The target is a carrier domain-containing protein from an Acidobacteriota bacterium.

Target sequence: MSSIEMVEDIKRLIIELKPEVAGKVNDEARLQSEIGLTSVEIIDLVIAAEDEFEIEIPDDDTGELMDATVLDLALRVKSLISV

Starting nanobody, numbered sequentially along the chain: QVQLQESGGGLVQAGGSLRLSCAASERTPSTNVMGWFRQGPGKEREFAAAIIWRIAVTYYADSVKGRFTISRDNDKNTVYLQMNSLKPDDTAVYYCAAGRLASDDRYLRPENYKYWGQGTQVTVSS

Here is the predicted structure of the unmutated complex.
């Protein structure tokens, strides 16, 4: 799976979780400060990504991901997918 | 399968305290939100408290706010409900529950929780 494909999947998950932010979602947008997801919504997004891609995102990553960009999250998720 | 085991229930006088524990057999995406629900005599099961495991964000029903505190212990996969200033109206079976998602008021809804403990009785005498 390419980084481009992963970014599009992450955007889809965000929009499924909170459709009203669709117009704010782009690769460089920060999840909390720019898209406006709450901490709880960002954790739900992490759970949705874990489920979708069958990965486990370490608890230690949660703080880094809280206001990461869409691209940052996508790259982190991609890095956790098994060969 | 996640298994939830509650403990710490019992009989206590009004004004007293109890601490409930709920041990989860493992941590999975399905234990992201851990909650306590209670069912009093002749009443429907109602939300009491919840915690989002990864960020320790907590929620409380208005009826318990300021008296109950939910917390977690990562090493033991256990959540606690510290219940202070107990009233006879707090008498109920307390159920631990675990679920995936908490946003959009999902933490309030019993149907959001996939796994449930068997319940522990709390009785507050006047």
């Amino acid at each position: 799976m390419s980084s481009i494909e992963m970014v599009e999947d992450i955007k889809r998950l965000i929009i499924e979780l909170k459709p009203e932010v669709a117009g704010k979602v782009n690769d460089e947008a920060r999840l909390q400060s720019e898209i406006g997801l709450t901490s709880v919504e960002i954790i739900d997004l992490v759970i949705a990504a874990e489920d979708e891609f069958e990965i486990e995102i370490p608890d230690d990553d949660t703080g880094e991901l809280m206001d990461a960009t869409v691209l940052d999250l996508a790259l982190r998720v991609k890095s956790l997918i098994s060969v | 399968q996640v298994q939830l085991q509650e403990s710490g229930g019992g009989l206590v006088q009004a004004g007293g305290s109890l601490r409930l524990s709920c041990a989860a057999s493992e941590r999975t995406p399905s234990t992201n939100v851990m909650g306590w629900f209670r069912q009093g005599p002749g009443k429907e099961r109602e939300f009491a408290a919840a915690i989002i495991w990864r960020i320790a964000v907590t929620y409380y029903a208005d009826s318990v706010k300021g008296r109950f505190t939910i917390s977690r212990d990562n090493d033991k996969n256990t959540v606690y409900l510290q219940m202070n200033s107990l009233k006879p109206d707090d008498t109920a079976v307390y159920y631990c529950a675990a679920g995936r998602l908490a946003s959009d008021d999902r933490y309030l809804r019993p149907e959001n929780y996939k796994y449930w403990g068997q319940g522990t009785q709390v009785t507050v005498s006047s």

All structures and binding outcomes described here come from computational prediction, and none has been measured.

## Mutant 1: P29F

P29F is predicted to bind worse than the starting nanobody. P29, in CDR1, rests against the target's I47. Phenylalanine is also hydrophobic, but it is much larger and lacks proline's hold on the backbone. Either difference could matter, and the mutant has no reliable pose to tell them apart.

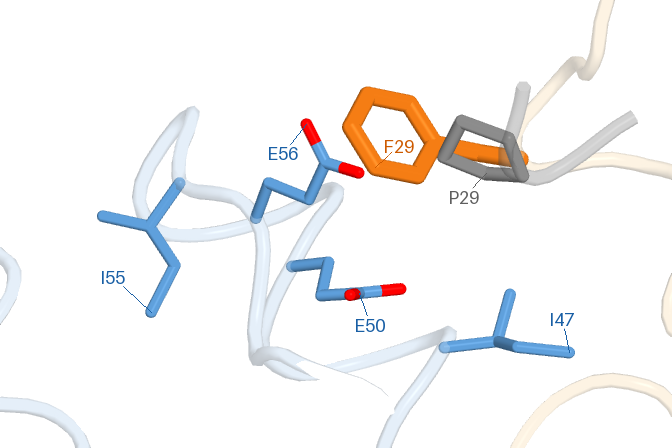
P29F near target I47, E50, I55 and E56, with the old side chain in gray, the new one in orange and target residues in blue. Each close-up shows one of several predicted models, with close polar atoms joined by dashes; only those that persist from model to model count as bonds in the text.

## Mutant 2: N32I + L101N

Computed binding goes down with N32I + L101N. In the parent sequence, N32 of CDR1 touches target I47, and L101 of CDR3 lies against target D44. The mutations make the first position hydrophobic and the second polar. The resulting complex is uncertain, and neither mutation can be blamed alone.

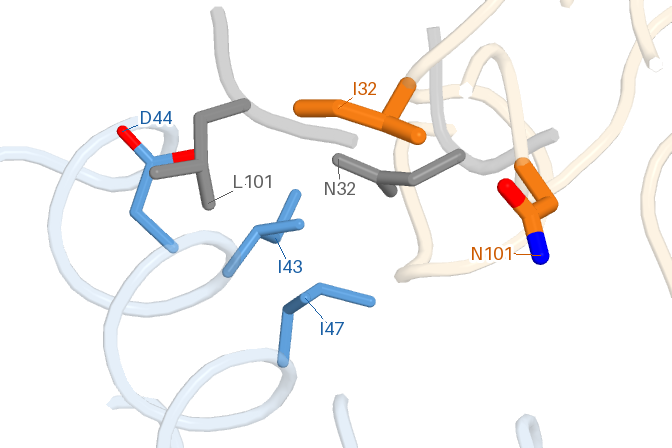
N32I + L101N, shown with target I43, D44 and I47.

## Mutant 3: R106L

R106L is expected to hurt binding. R106, in CDR3, only grazes target D44, yet with leucine the nanobody no longer docks convincingly. The positive charge may help near this acidic surface even without a close contact.

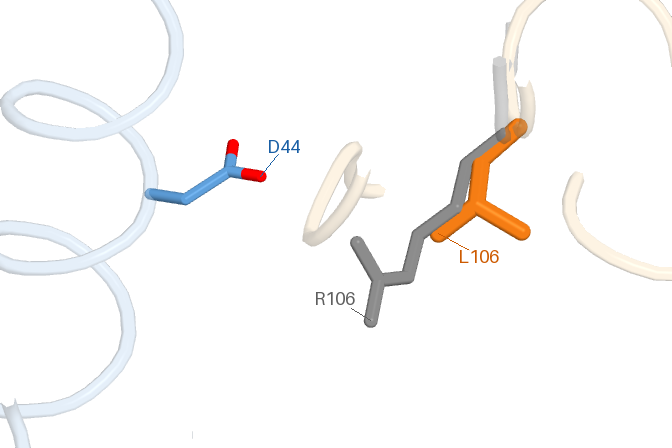
R106L near target D44, with the mutant superimposed on the parent's pose.

## Mutant 4: R106V

R106V is also predicted to bind worse. Like leucine, valine removes the charge near target D44 and leaves the binding mode unresolved. Together, these mutants suggest that a shorter aliphatic side chain cannot stand in for this arginine. The starting nanobody remains the parent sequence.

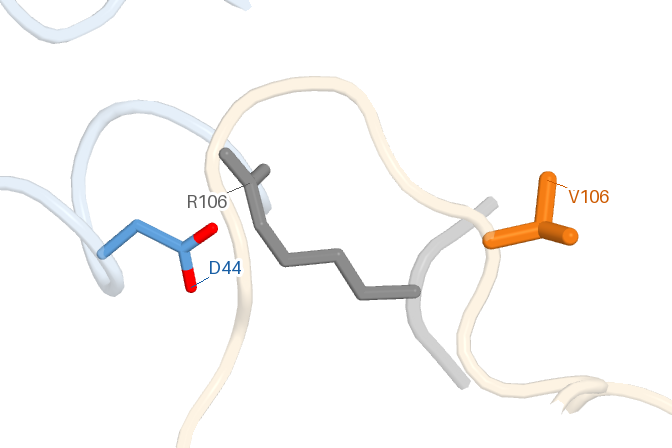
R106V overlaid on the parent's pose, beside target D44.

## Mutant 5: R54K + L101F

With R54K + L101F, computed binding goes up sharply. In CDR2, K54 keeps the salt bridges that arginine made to target E50 and D59, and it also packs against target I43, V46 and I47. In CDR3, F101 retains leucine's contact with target D44 and extends to I47 and A48. The nanobody's P29 gains a contact with target D51.

The likely benefit is more buried hydrophobic surface with the charge pairing intact, though the credit cannot be divided between the mutations. This mutant becomes the parent sequence.

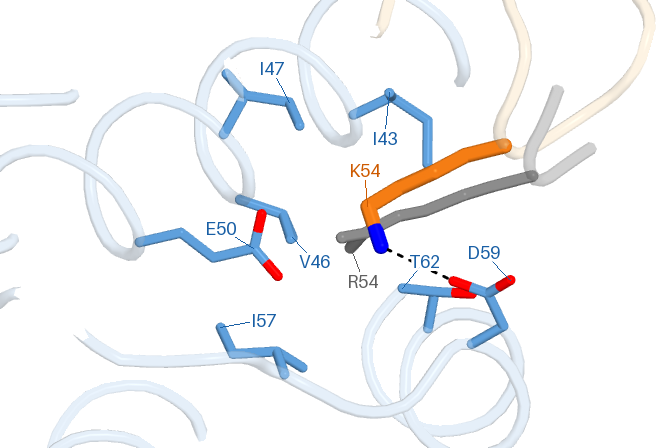
R54K among target I43, V46, I47, E50, I57, D59 and T62.

## Mutant 6: I52M

On this parent, I52M is predicted to bind much worse. I52, in CDR2, packs against target V40. Methionine keeps the hydrophobic character while trading a branched side chain for a longer, more flexible one. No dependable pose emerges, so the contacts do not explain such a large loss.

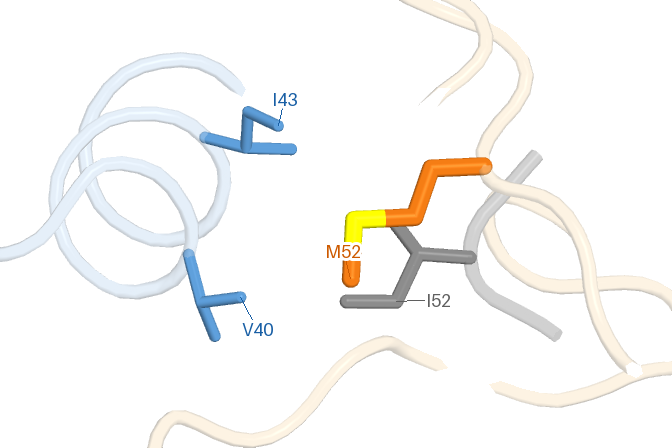
I52M beside target V40 and I43.

## Mutant 7: R100Y

R100Y is expected to hurt binding badly. R100, in CDR3, packs on target I47 and forms a salt bridge with target D51. Tyrosine could offer packing but has no positive charge to pair with the aspartate. That is a plausible cause, although the mutant's placement on the target is uncertain.

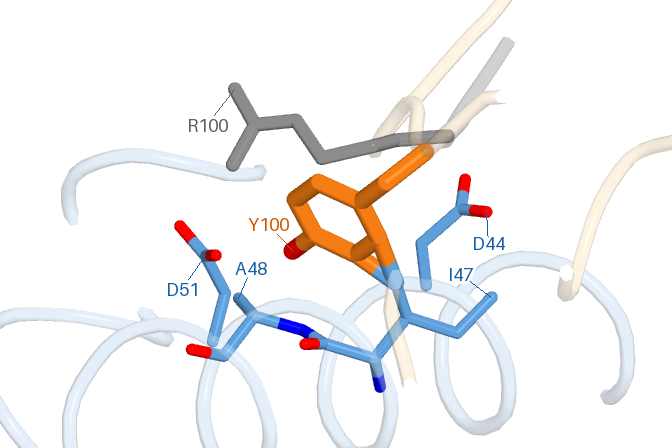
R100Y with target D44, I47, A48 and D51.

## Mutant 8: R100K + S103Y

Computed binding falls steeply for R100K + S103Y. Lysine preserves the charge that faces target D51, so the bigger chemical change is at CDR3 position 103. There, serine sits against target V40 and E41 and hydrogen-bonds to target D44 through both backbone and side chain. A tyrosine ring may be too bulky, but with paired mutations and no trustworthy pose, the cause stays open.

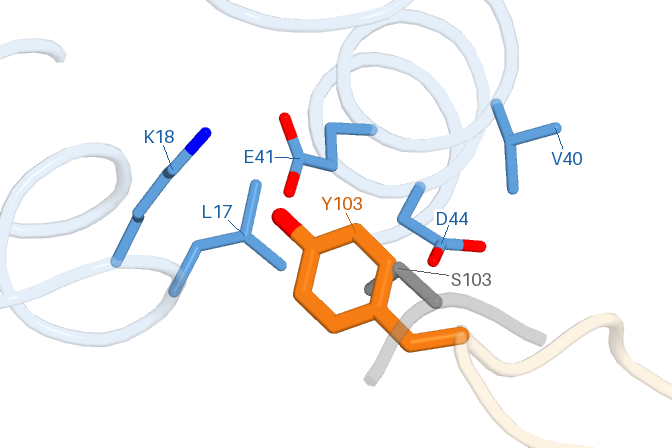
S103Y surrounded by target L17, K18, V40, E41 and D44.

## Mutant 9: S103V

S103V on its own is predicted to bind far worse, and the complex becomes poorly defined. Valine adds a branch and removes the hydroxyl that bonds to target D44. Placing a nonpolar group against a carboxylate is generally costly, which suggests that this position needs a small, polar side chain.

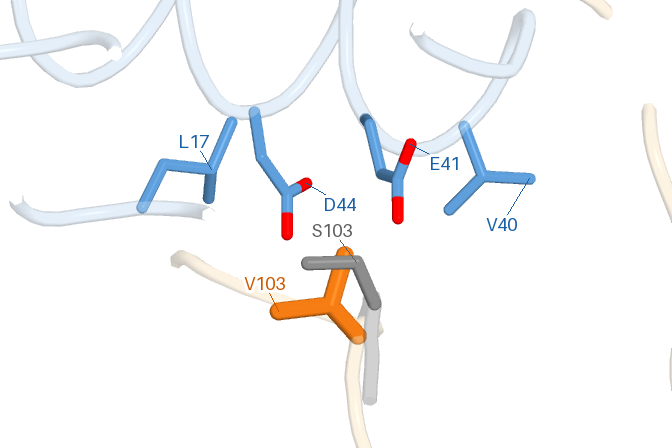
S103V next to target L17, V40, E41 and D44.

## Mutant 10: L108S

L108S is predicted to bind better. Neither leucine nor serine at this CDR3 position makes a consistent contact with the target, so the interface offers no direct explanation. The smaller, polar residue may alter how the loop settles against the rest of the nanobody. L108S joins R54K + L101F in the parent sequence.

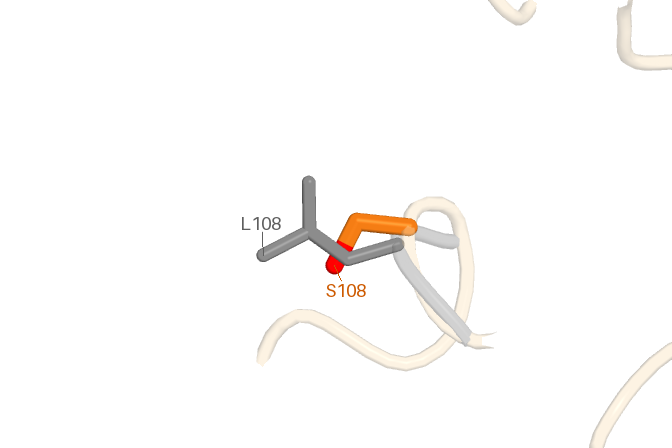
L108S, with no target residue close enough to be drawn.

## Mutant 11: I52M

With S108 now in place, I52M is expected to help binding. Isoleucine touched target V40, whereas methionine reaches both V40 and I43. Elsewhere in the nanobody, V57 now packs on target V40, and R106 hydrogen-bonds to the backbone of target L17.

Fuller coverage of the hydrophobic patch may account for the gain, but only in this background. The same mutation was strongly unfavorable in mutant 6, which differs only at position 108. A substitution's predicted effect can therefore depend on a residue outside the interface. I52M is carried into the parent sequence.

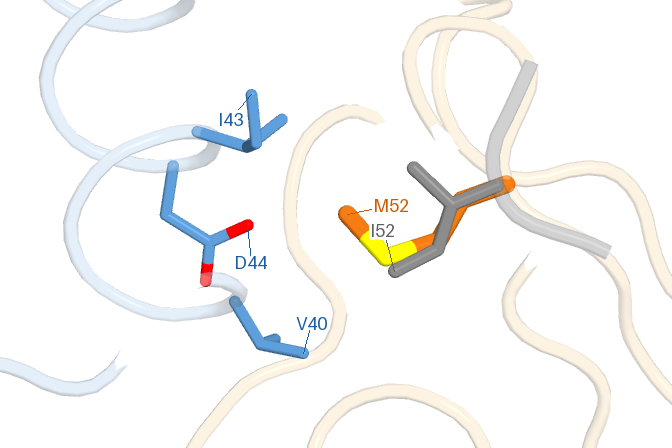
I52M alongside target V40, I43 and D44.

## Mutant 12: F101I

F101I sends computed binding far down. In the current parent, the F101 ring spans target L17, D44, I47 and A48. Isoleucine is hydrophobic too, but it is smaller and branches close to the backbone, so it probably cannot cover the same area. The mutant finds no well-supported pose.

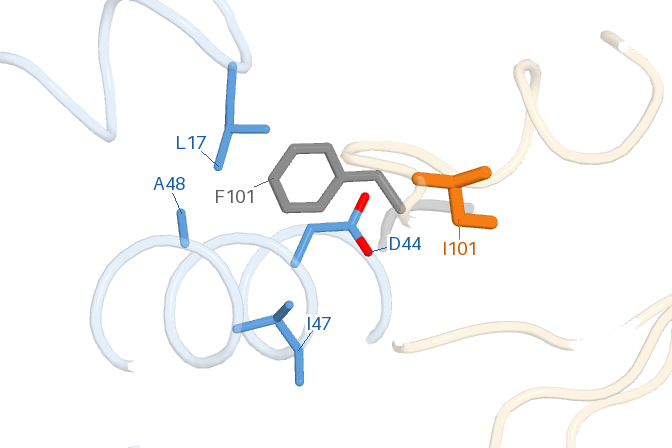
F101I placed on the parent's pose, with target L17, D44, I47 and A48.

## Mutant 13: R100F + S103T

R100F + S103T is predicted to bind much worse. F100 still touches target I47 and D51, but the salt bridge is gone. T103 keeps serine's hydrogen bonds to target D44 and packs against V40, E41 and D44. Meanwhile, the nanobody's F101 and R106 both lose contact with target L17.

The missing charge would fit the result for R100Y. Threonine's extra methyl could also shift the loop, and this mutant does not separate those effects.

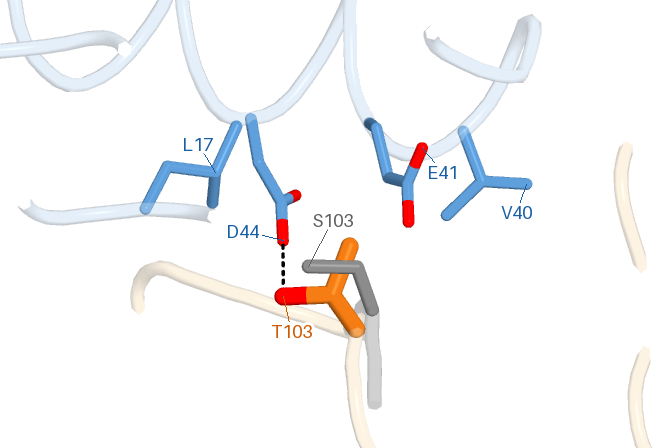
S103T with target L17, V40, E41 and D44.

## Mutant 14: R100K + F101M

A large drop in computed binding follows R100K + F101M. K100 preserves both the packing on target I47 and the salt bridge to D51. M101 touches target D44 and A48 but gives up L17 and I47, and the nanobody's R106 loses its bond to the target's L17 backbone.

The contacts point toward the missing aromatic ring as the problem. Lysine is never tested alone at position 100, however, so it cannot be assumed harmless.

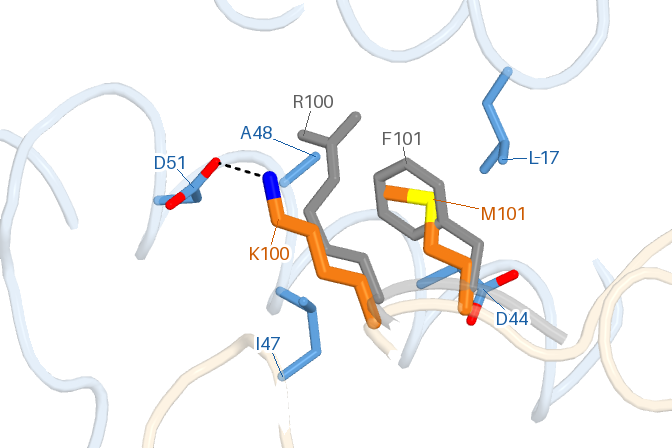
R100K + F101M facing target L17, D44, I47, A48 and D51.

## Mutant 15: N32F

N32F is expected to hurt binding severely. N32 meets target I47, which is also contacted by the nanobody's K54, R100 and F101. There may be little room for another large side chain, although the prediction is too unsettled to show a clash. A hydrophobic neighbor on the target does not guarantee that a hydrophobic mutation will help.

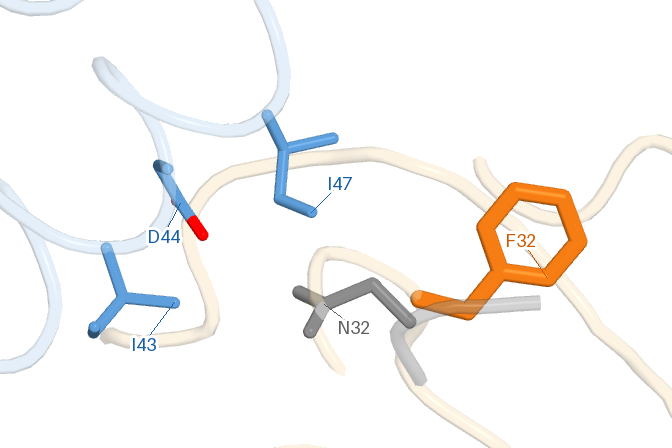
N32F superimposed on the parent's pose, near target I43, D44 and I47.

## Mutant 16: K54Y

For K54Y, computed binding goes down by a wide margin. In the parent sequence, lysine's carbon chain lies along target I43 and I47, while its amine pairs with target E50 and D59 and bonds to the backbone of target I57. Tyrosine cannot make those salt bridges, which may be why no clear binding mode remains.

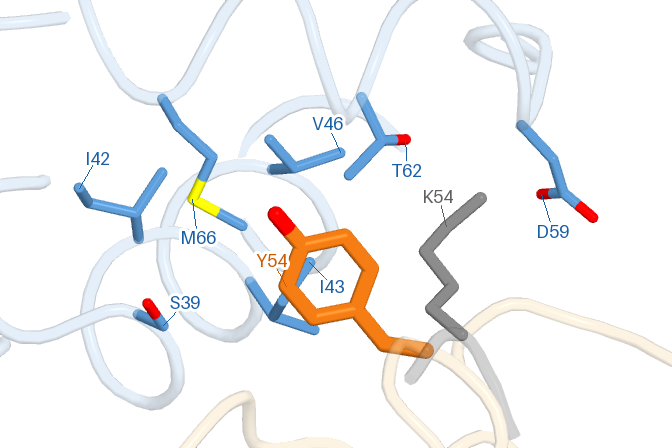
K54Y overlaid on the parent's pose, with target S39, I42, I43, V46, D59, T62 and M66.

## Mutant 17: F101A

F101A is predicted to bind far worse. Alanine just brushes target D44 and loses the ring's contacts with L17, I47 and A48. The nanobody's R100 picks up a contact with target A48, which apparently does not compensate. Together with F101I, this supports a need for broad packing at position 101.

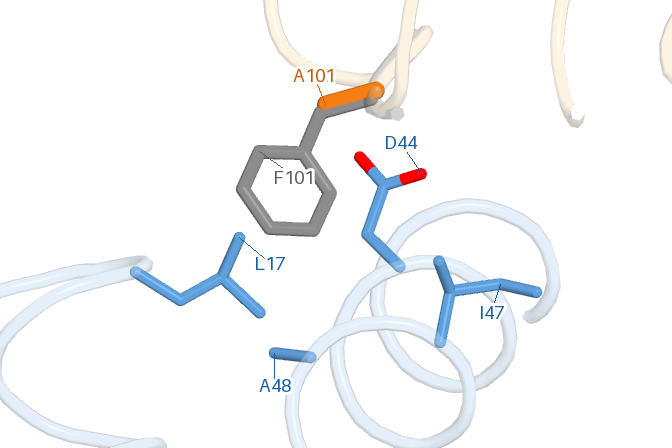
F101A with target L17, D44, I47 and A48.

## The resulting nanobody

The best design is mutant 11, which carries I52M + R54K + L101F + L108S. It is predicted to bind far better than the starting nanobody, and its interface is modelled with confidence.

Final sequence: QVQLQESGGGLVQAGGSLRLSCAASERTPSTNVMGWFRQGPGKEREFAAAIMWKIAVTYYADSVKGRFTISRDNDKNTVYLQMNSLKPDDTAVYYCAAGRFASDDRYSRPENYKYWGQGTQVTVSS

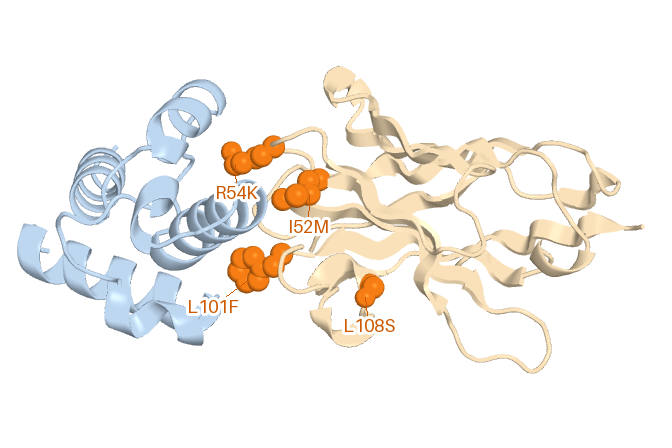
The whole final complex, with the target in pale blue, the nanobody in pale orange and the side chains that differ from the start as orange spheres.

## What the predictions favor

The target presents a largely helical surface on which hydrophobic V40, I43 and I47 lie among acidic D44, E50, D51 and D59. The predictions favor a binder that covers the hydrophobic patch while supplying positive charges and hydrogen bonds to the acids.

In CDR3, that means an aromatic ring at 101 spanning target L17, D44, I47 and A48, and arginine at 100 paired with target D51. The backbone of the nanobody's A102 and the small, polar S103 hydrogen-bond to target D44, while its R106 reaches the target's L17 backbone. In CDR2, a long, positive side chain at 54 bridges target E50 and D59, with lysine present in the best design. The nanobody's M52, I55 and V57 cover target V40 and I43, though methionine is favored only with serine at 108. In CDR1, compact P29 and N32 are retained, and R27 pairs with target D59.

The predictions argue against removing the positive charge at nanobody positions 54, 100 or 106, shrinking F101, making S103 nonpolar, or putting bulky rings at 29 or 32. Extra hydrophobic contact appears useful here when the charge pairing and hydrogen bonds around it are preserved.